# Fitting a nanobody to an Alkalibacillus MPN protein

A tyrosine stands out from a helix on this target, a Mov34/MPN/PAD-1 family protein from Alkalibacillus, and offers a binder both an aromatic face and a hydroxyl. Our starting nanobody lays its CDR3 loop against that ring, with CDR1 alongside. Every structure and binding outcome here is computed, and none is measured.

Target sequence: MDKSRLVLPERIVKDMVKLAKTELPNECCGVLSGTNLQVTTFWPLVNEAQSPLYYKVSLNEYLKVKDEISRKGEQLIATFHSHPKTRAIPSYTDRFNHPDQTILMLILSLKVTPPELKGYYIEDVHSYVPYPIVINSQ

Starting nanobody: EVQLQASGGGLVQAGGSLRLSCAASRSISDFQLFGWYRQAPGKQRELVASIYGTGRTAYPDSVKGRFAISRDNAENTVYLQMNSLKPEDTAVYYCNTRVLLNLSFWGQGTQVTVSS

Computed backbone of the complex, before any changes:
Amino acid sequence: MDKSRLVLPERIVKDMVKLAKTELPNECCGVLSGTNLQVTTFWPLVNEAQSPLYYKVSLNEYLKVKDEISRKGEQLIATFHSHPKTRAIPSYTDRFNHPDQTILMLILSLKVTPPELKGYYIEDVHSYVPYPIVINSQ
Amino acid sequence: EVQLQASGGGLVQAGGSLRLSCAASRSISDFQLFGWYRQAPGKQRELVASIYGTGRTAYPDSVKGRFAISRDNAENTVYLQMNSLKPEDTAVYYCNTRVLLNLSFWGQGTQVTVSS
Repeated sequence: MDKSRLVLPERIVKDMVKLAKTELPNECCGVLSGTNLQVTTFWPLVNEAQSPLYYKVSLNEYLKVKDEISRKGEQLIATFHSHPKTRAIPSYTDRFNHPDQTILMLILSLKVTPPELKGYYIEDVHSYVPYPIVINSQ
Repeated sequence: EVQLQASGGGLVQAGGSLRLSCAASRSISDFQLFGWYRQAPGKQRELVASIYGTGRTAYPDSVKGRFAISRDNAENTVYLQMNSLKPEDTAVYYCNTRVLLNLSFWGQGTQVTVSS
């Protein structure tokens, strides 16, 4: 994953922003799937924590989405969550709960206007690196 | 939801061995990372062993060579073999699994006491 760029369709970025704004003041979350770092599908997930600073997803709902991604012939590429009031920077909790180095982390901040979308490669709880995102017109 | 049940703790003489078990209420093949943690009174909880879905393991220097983590997918159980135990290994031991999206699950602890 170290030389490539994540490709996001503009339609999916718009859907992510819409979800993040709709869920205010709470964080929203979901996952992104596709092939070869080309995102084709956005999978919103319900934040059961109902919190502006924390999110929690049902394990059963996450596993259902994993199964749907597989049945579609796609791969999980990235997680997504929003930061309603803070910058798009992964917290300790975000990094601790991201154990799979093959999956990117996307964070959308609503602290700034227009919203700021950042991608990260999470190496471990102590180390993360910005990961390039290319938004295409799709 | 997943329930994790840690067991196998007890009192053991220094130099002895114990094997801890962490039984999961569902298939462990769905989870990316299991870990054993310990917490002594007045100290922070610390990681002592990790095992990934790939079978890769990792240990801090304090236990490397003495502790071994393993998993048995058929039994939905993760084990911690602890050898050459020292009094400083005395702690409550917890198992944990972490999945993406802030999905983290902890077992209840099991007490390990190593007498000098």

Residues are numbered sequentially along each chain, without an antibody numbering scheme, which makes that tyrosine the target's Tyr62. Each candidate is built from, and compared with, the parent sequence: the best design so far.

## 1. Histidine at 102, threonine at 104

We begin in CDR3, with histidine in place of Asn102 and threonine in place of Ser104. The asparagine hydrogen-bonds to the backbone of target Tyr55 and rests against Tyr55 and Asn97. The serine only grazes target Phe96 and Asn97.

After these changes, predicted affinity is about the same, and the parent sequence stays. Histidine keeps the asparagine's contacts and adds a hydrogen bond to target Asp94, while threonine bonds to Asn97. The new bonds may barely repay the cost of shedding water.

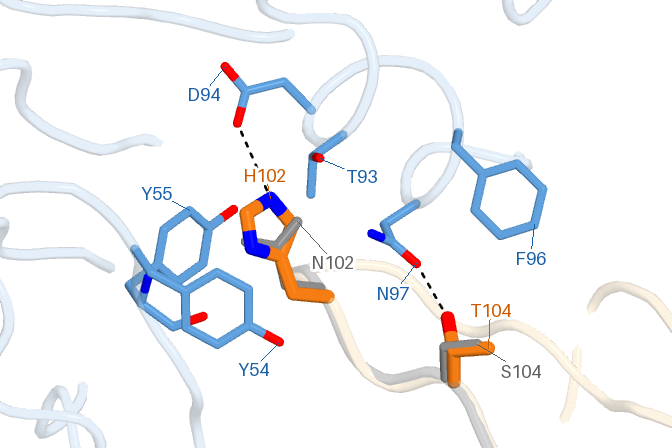
Histidine at 102 and threonine at 104 near target Tyr55, Asp94 and Asn97, with old side chains gray, new ones orange and target residues blue. Here and below, any dashes link polar atoms that lie close in one sampled model; the text goes by what most predictions agree on, which may be fewer bonds.

## 2. Leucine at 102, isoleucine at 104

Next comes leucine in place of Asn102, which bonds to the target's Tyr55 backbone, and isoleucine in place of Ser104, which brushes Phe96 and Asn97.

I'd call this pair a loser for predicted binding. The nanobody has no reliable modelled placement, so its contacts can't be read. Removing both polar side chains beside target Asn97 is a plausible cause.

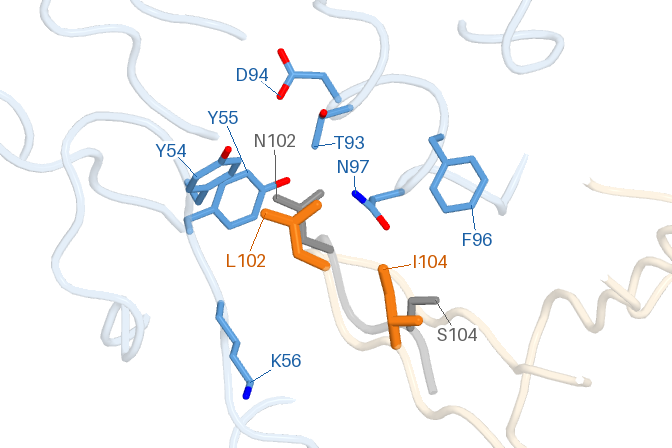
Leucine at 102 and isoleucine at 104 with target Tyr55, Phe96 and Asn97.

## 3. Asparagine at 32, valine at 101

Here asparagine goes in place of Gln32, a CDR1 residue touching target Asp100. Valine goes in place of Leu101, which nestles among target Val31, Tyr55, Val57, Tyr62 and Thr79.

According to the prediction, this variant binds much like the parent sequence, which we keep. Valine retains only Val57 and Tyr62. Asparagine hydrogen-bonds to Asp100 and meets target Pro99, as the binder's Arg98 and Leu100 now do. Those gains may offset a less well filled pocket.

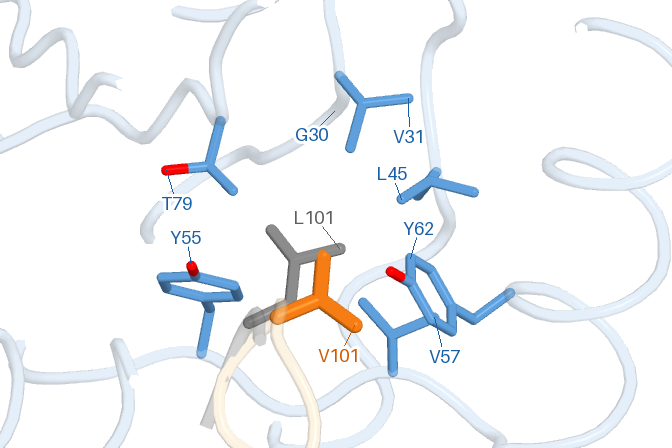
Valine in place of Leu101 with target Val31, Tyr55, Val57, Tyr62 and Thr79.

## 4. Isoleucine at 99, aspartate at 102

This candidate has isoleucine in place of Val99, which leans on target Tyr62, and aspartate in place of Asn102, the partner of the Tyr55 backbone.

With these changes, predicted affinity is lower, and the binding position is uncertain. Isoleucine may crowd Tyr62, or aspartate may suffer from lacking the amide's hydrogen-bond donor.

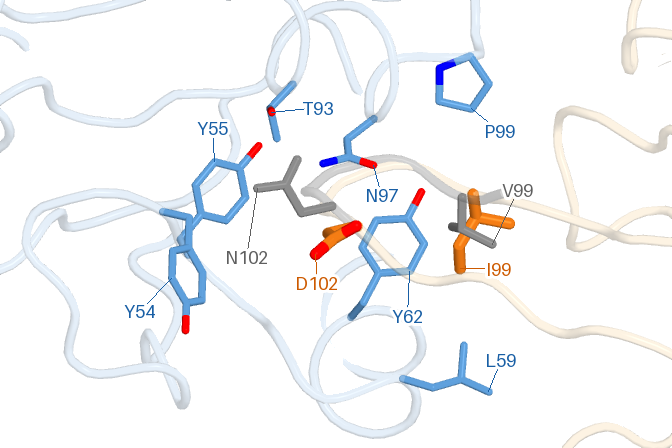
Isoleucine at 99 and aspartate at 102 with target Tyr55, Tyr62 and Asn97.

## 5. Tyrosine at 30, valine at 105

Now we have tyrosine in place of Asp30 in CDR1 and valine in place of Phe105 in CDR3. The old residues lie against a target helix, on Leu63 and Leu59 respectively.

I'd count this combination a loss for predicted binding. No trustworthy arrangement of the complex emerges, leaving the cause open, though valine would have less surface to offer Leu59.

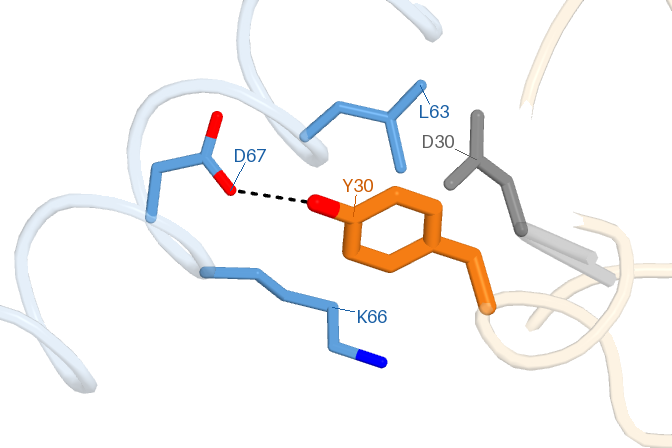
Tyrosine in place of Asp30 with target Leu63, Lys66 and Asp67.

## 6. Leucine at 30, alanine at 99

Leucine goes in place of Asp30, against target Leu63, and alanine in place of Val99, against target Tyr62.

The prediction has this variant binding better than the parent sequence, so both changes carry forward. Each new residue keeps its predecessor's partner. The binder's Gln32 gains a hydrogen bond to Tyr62 and its Arg98 reaches target Pro99, while its Arg26 loses a bond to target Asn60. Leucine probably suits a greasy neighbor better than a charged group does, and alanine may let the loop settle closer. Either could be responsible.

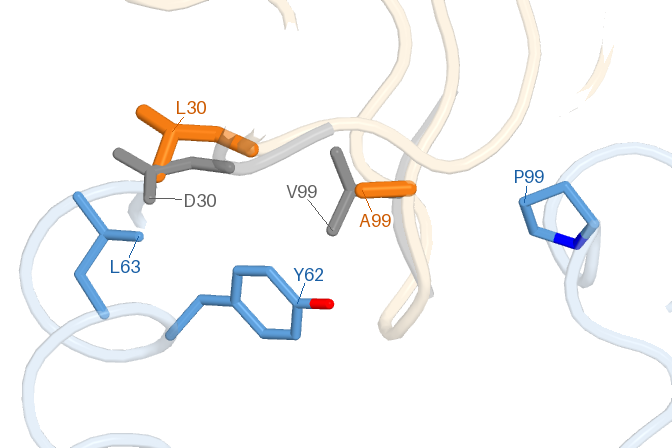
Leucine at 30 and alanine at 99 with target Tyr62, Leu63 and Pro99.

## 7. Valine at 31, tyrosine at 102

The changes are valine in place of Phe31, now only skimming target Leu59, and tyrosine in place of Asn102, beside target Tyr55 and Asn97.

After this pair, computed affinity falls. Valine makes no lasting contact. Tyrosine spreads onto target Tyr54, Lys56 and Thr93 and bonds to Asp94, but the backbone bond to Tyr55 disappears. Despite gains elsewhere, the binder also loses its bonds from Gln32 to target Tyr62 and from Arg98 to target Phe96. The ring may shift the whole loop.

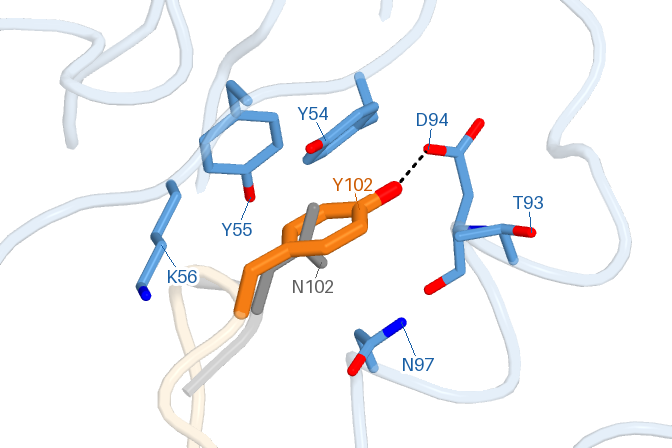
Tyrosine in place of Asn102 with target Tyr54, Tyr55, Asp94 and Asn97.

## 8. Lysine at 52, aspartate at 102

Lysine goes in place of Tyr52, a CDR2 residue just reaching target Pro99. Aspartate again goes in place of Asn102, next to target Tyr55.

I'd call these changes a setback for predicted binding. Lysine hardly meets the target, at Gln101. Aspartate bonds to target Asn97 but not to the Tyr55 backbone, and the binder's Gln32 bond and Ala99 contact with Tyr62 vanish. Perhaps the backbone needs a donor, which a carboxylate cannot supply.

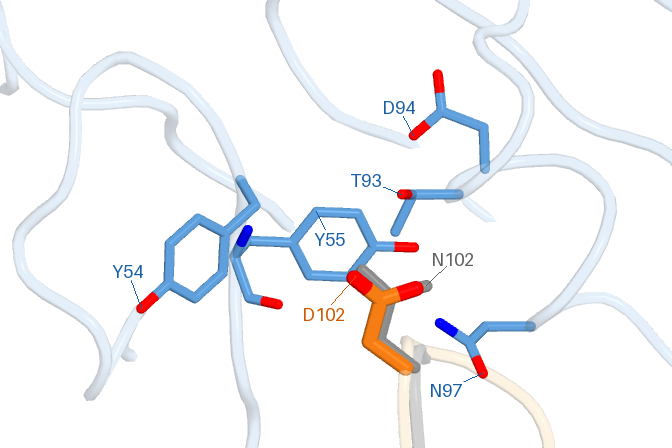
Aspartate in place of Asn102 with target Tyr55, Asp94 and Asn97.

## 9. Leucine at 57, asparagine at 104

Here we have leucine in place of Thr57, a CDR2 residue with no regular target contact, and asparagine in place of Ser104, at the edge of target Phe96 and Asn97.

This variant is predicted to bind better and becomes the parent sequence. Leucine stays clear of the target, while asparagine hydrogen-bonds to Asn97. Pairing amides may help, but threonine bonded there in candidate 1 without an overall gain, so an indirect effect of the leucine remains possible.

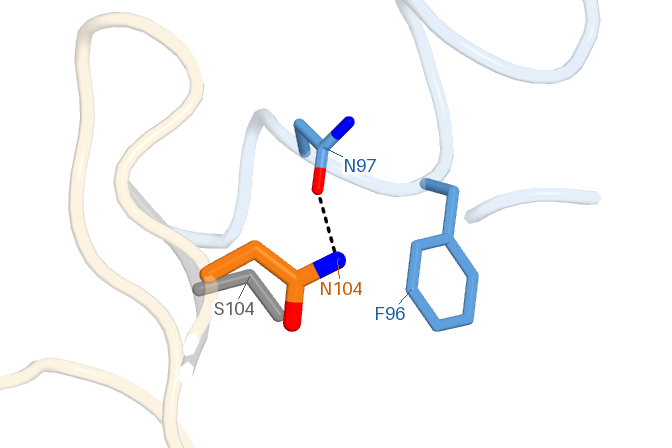
Asparagine in place of Ser104 with target Phe96 and Asn97.

## 10. Serine at 101 and 104

Serine goes in place of Leu101, whose target pocket now includes Leu45, and in place of Asn104, the partner of target Asn97.

After both changes, expected affinity is lower. Serine at 104 still bonds to Asn97, but serine at 101 touches only Tyr62. Leaving a largely hydrophobic pocket empty is the likelier cost.

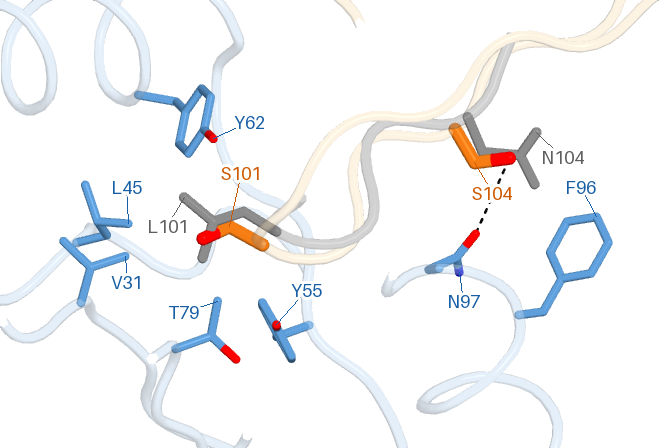
Serines at 101 and 104 with target Val31, Leu45, Tyr55, Tyr62 and Asn97.

## 11. Lysine at 102, phenylalanine at 103

This candidate puts lysine in place of Asn102, bonded to the target's Tyr55 backbone, and phenylalanine in place of Leu103, which covers target Leu59 and Tyr62.

I'd call the pair a loser in predicted affinity. Lysine trades the backbone bond for a salt bridge to target Asp94, and phenylalanine extends onto Val57 and Ser58. The binder's Ala99 and Leu100 both leave Tyr62, suggesting that the longer side chains unseat CDR3.

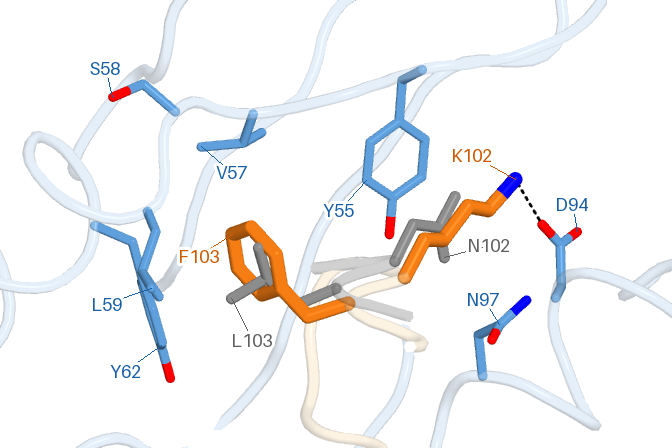
Lysine at 102 and phenylalanine at 103 with target Tyr55, Leu59, Tyr62 and Asp94.

## 12. Tyrosine at 26, phenylalanine at 100

Tyrosine goes in place of Arg26, which rests on target Leu59. Phenylalanine goes in place of Leu100, tucked among target Tyr62, Thr79, His98, Asp100 and Ile103.

According to the prediction, this variant binds worse than the parent sequence. Tyrosine keeps Leu59, while phenylalanine reaches target Leu76 and Pro99 but leaves Tyr62. The binder's Leu101 loses Tyr62 and Thr79, and its Asn104 loses the bond to Asn97. The ring probably displaces its neighbors.

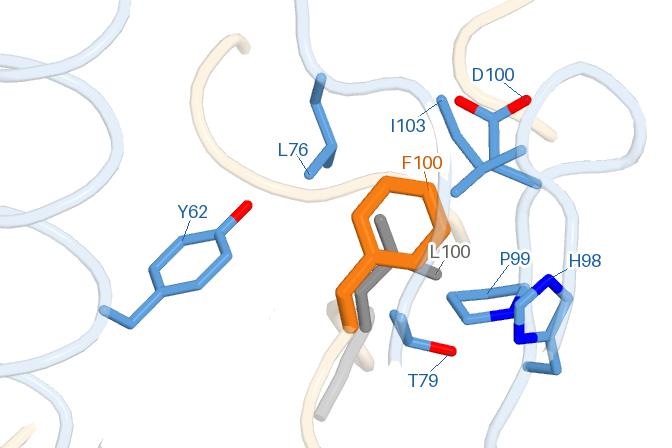
Phenylalanine in place of Leu100 with target Tyr62, Leu76, Thr79 and Ile103.

## 13. Histidine at 56 and 100

Histidine goes in place of Arg56, a CDR2 residue grazing target Gln101, Glu123 and Asp124, and in place of Leu100, between target Tyr62 and Ile103.

With these changes, modelled affinity drops. Histidine at 56 has no steady partner. At 100 it hydrogen-bonds to target Tyr62 and Asp100 but gives up Thr79 and His98. A flat ring may fit this hollow less well than leucine, and losing a positive charge near acidic residues could also hurt.

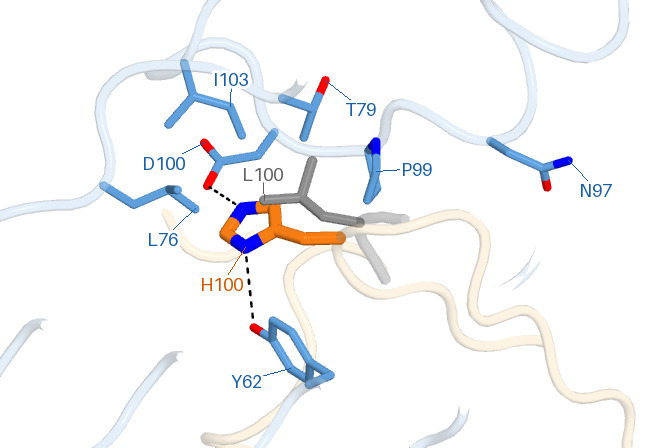
Histidine in place of Leu100 with target Tyr62, Leu76, Asp100 and Ile103.

## 14. Tyrosine at 56, proline at 98

We have tyrosine in place of Arg56, near the target's Glu123 and Asp124, and proline in place of Arg98. That CDR3 arginine bonds to the backbone of target Phe96 and lies against Phe96 and Pro99.

I'd call this a heavy loser for predicted binding. Tyrosine finds no stable contact, and proline keeps only Pro99. Proline cannot donate a hydrogen bond and restricts the backbone, so it may both remove an anchor and distort CDR3, though the change at 56 could contribute.

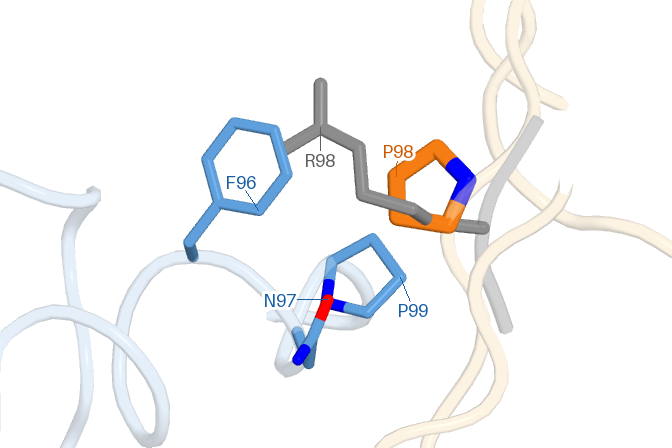
Proline in place of Arg98 with target Phe96, Asn97 and Pro99.

## 15. Phenylalanine at 101 and 102

Phenylalanine goes in place of Leu101, in the pocket by target Val31, and in place of Asn102, beside target Tyr55.

The prediction puts this variant's binding below that of the parent sequence. The ring at 101 keeps the leucine's partners, and its backbone bonds to target Val57. The ring at 102 covers more surface but loses the Tyr55 backbone bond, and the binder's Asn104 releases Asn97. Extra bulk apparently fails to replace those polar links.

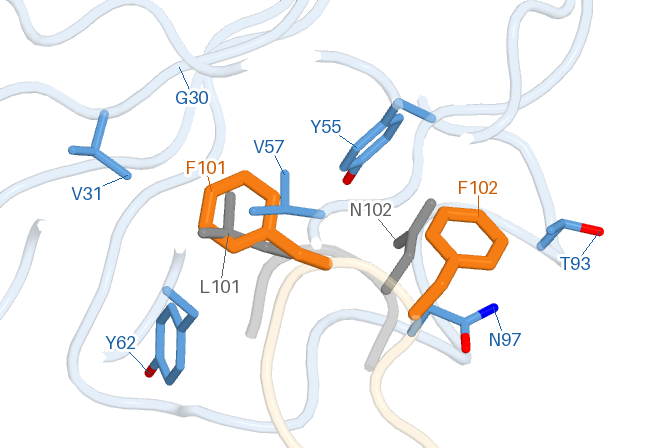
Phenylalanines at 101 and 102 with target Val31, Tyr55, Val57, Tyr62 and Asn97.

## 16. Tryptophan at 34, lysine at 53

Here tryptophan goes in place of Phe34 in CDR1, and lysine in place of Gly53 in CDR2. Neither old residue consistently touches the target.

After these changes, predicted affinity is higher, and both are kept. The new residues also stay off the target, though the binder's Phe31 now settles on target Leu59. The contacts do little to explain the gain, which might come from loop shape.

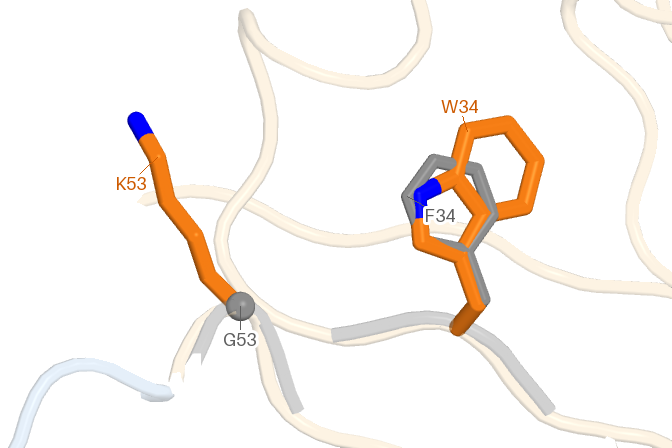
Tryptophan in place of Phe34 and lysine in place of Gly53, with no target residue close enough to draw.

## What this target wants

The best design is candidate 16, carrying Leu30, Trp34, Lys53, Leu57, Ala99 and Asn104. It is predicted to bind far better than the starting nanobody, with a confidently modelled interface.

Final sequence: EVQLQASGGGLVQAGGSLRLSCAASRSISLFQLWGWYRQAPGKQRELVASIYKTGRLAYPDSVKGRFAISRDNAENTVYLQMNSLKPEDTAVYYCNTRALLNLNFWGQGTQVTVSS

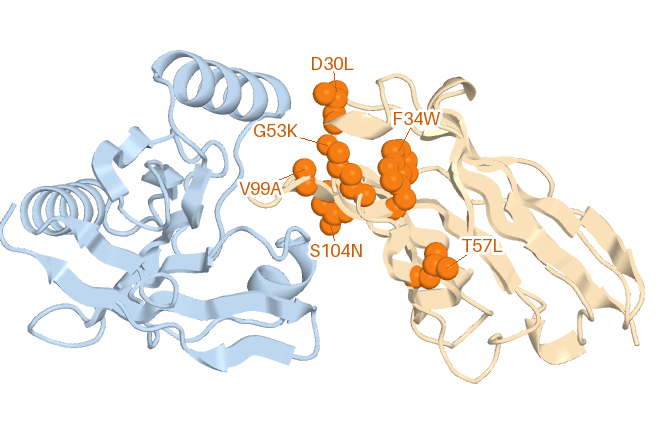
The final complex, with the target pale blue, the binder pale orange and side chains that differ from the start as orange spheres.

Because changes always came in pairs, preferences at single positions are inferences. The predictions favor a CDR3 that gathers aliphatic side chains around target Tyr62: a small alanine at 99 and leucines at 100, 101 and 103. Valine at 101 is tolerated in one pairing.

Polar residues frame that core. The binder's Arg98 holds the backbone of target Phe96, its Asn102 holds the backbone of target Tyr55, and its Asn104 meets target Asn97. Histidine, the only replacement at 102 seen to keep that backbone bond, is also the only one in a candidate that holds level.

Outside CDR3, the predictions favor hydrophobic cover for the target's Leu63 and Leu59, supplied by Leu30 and Phe31. The binder's Arg56 ends up bonded to target Gln101 and salt-bridged to Asp124.

The predictions argue against proline at 98, rings at 100, a small polar residue at 101, and any trade of the backbone bond at 102 for more surface or a charge.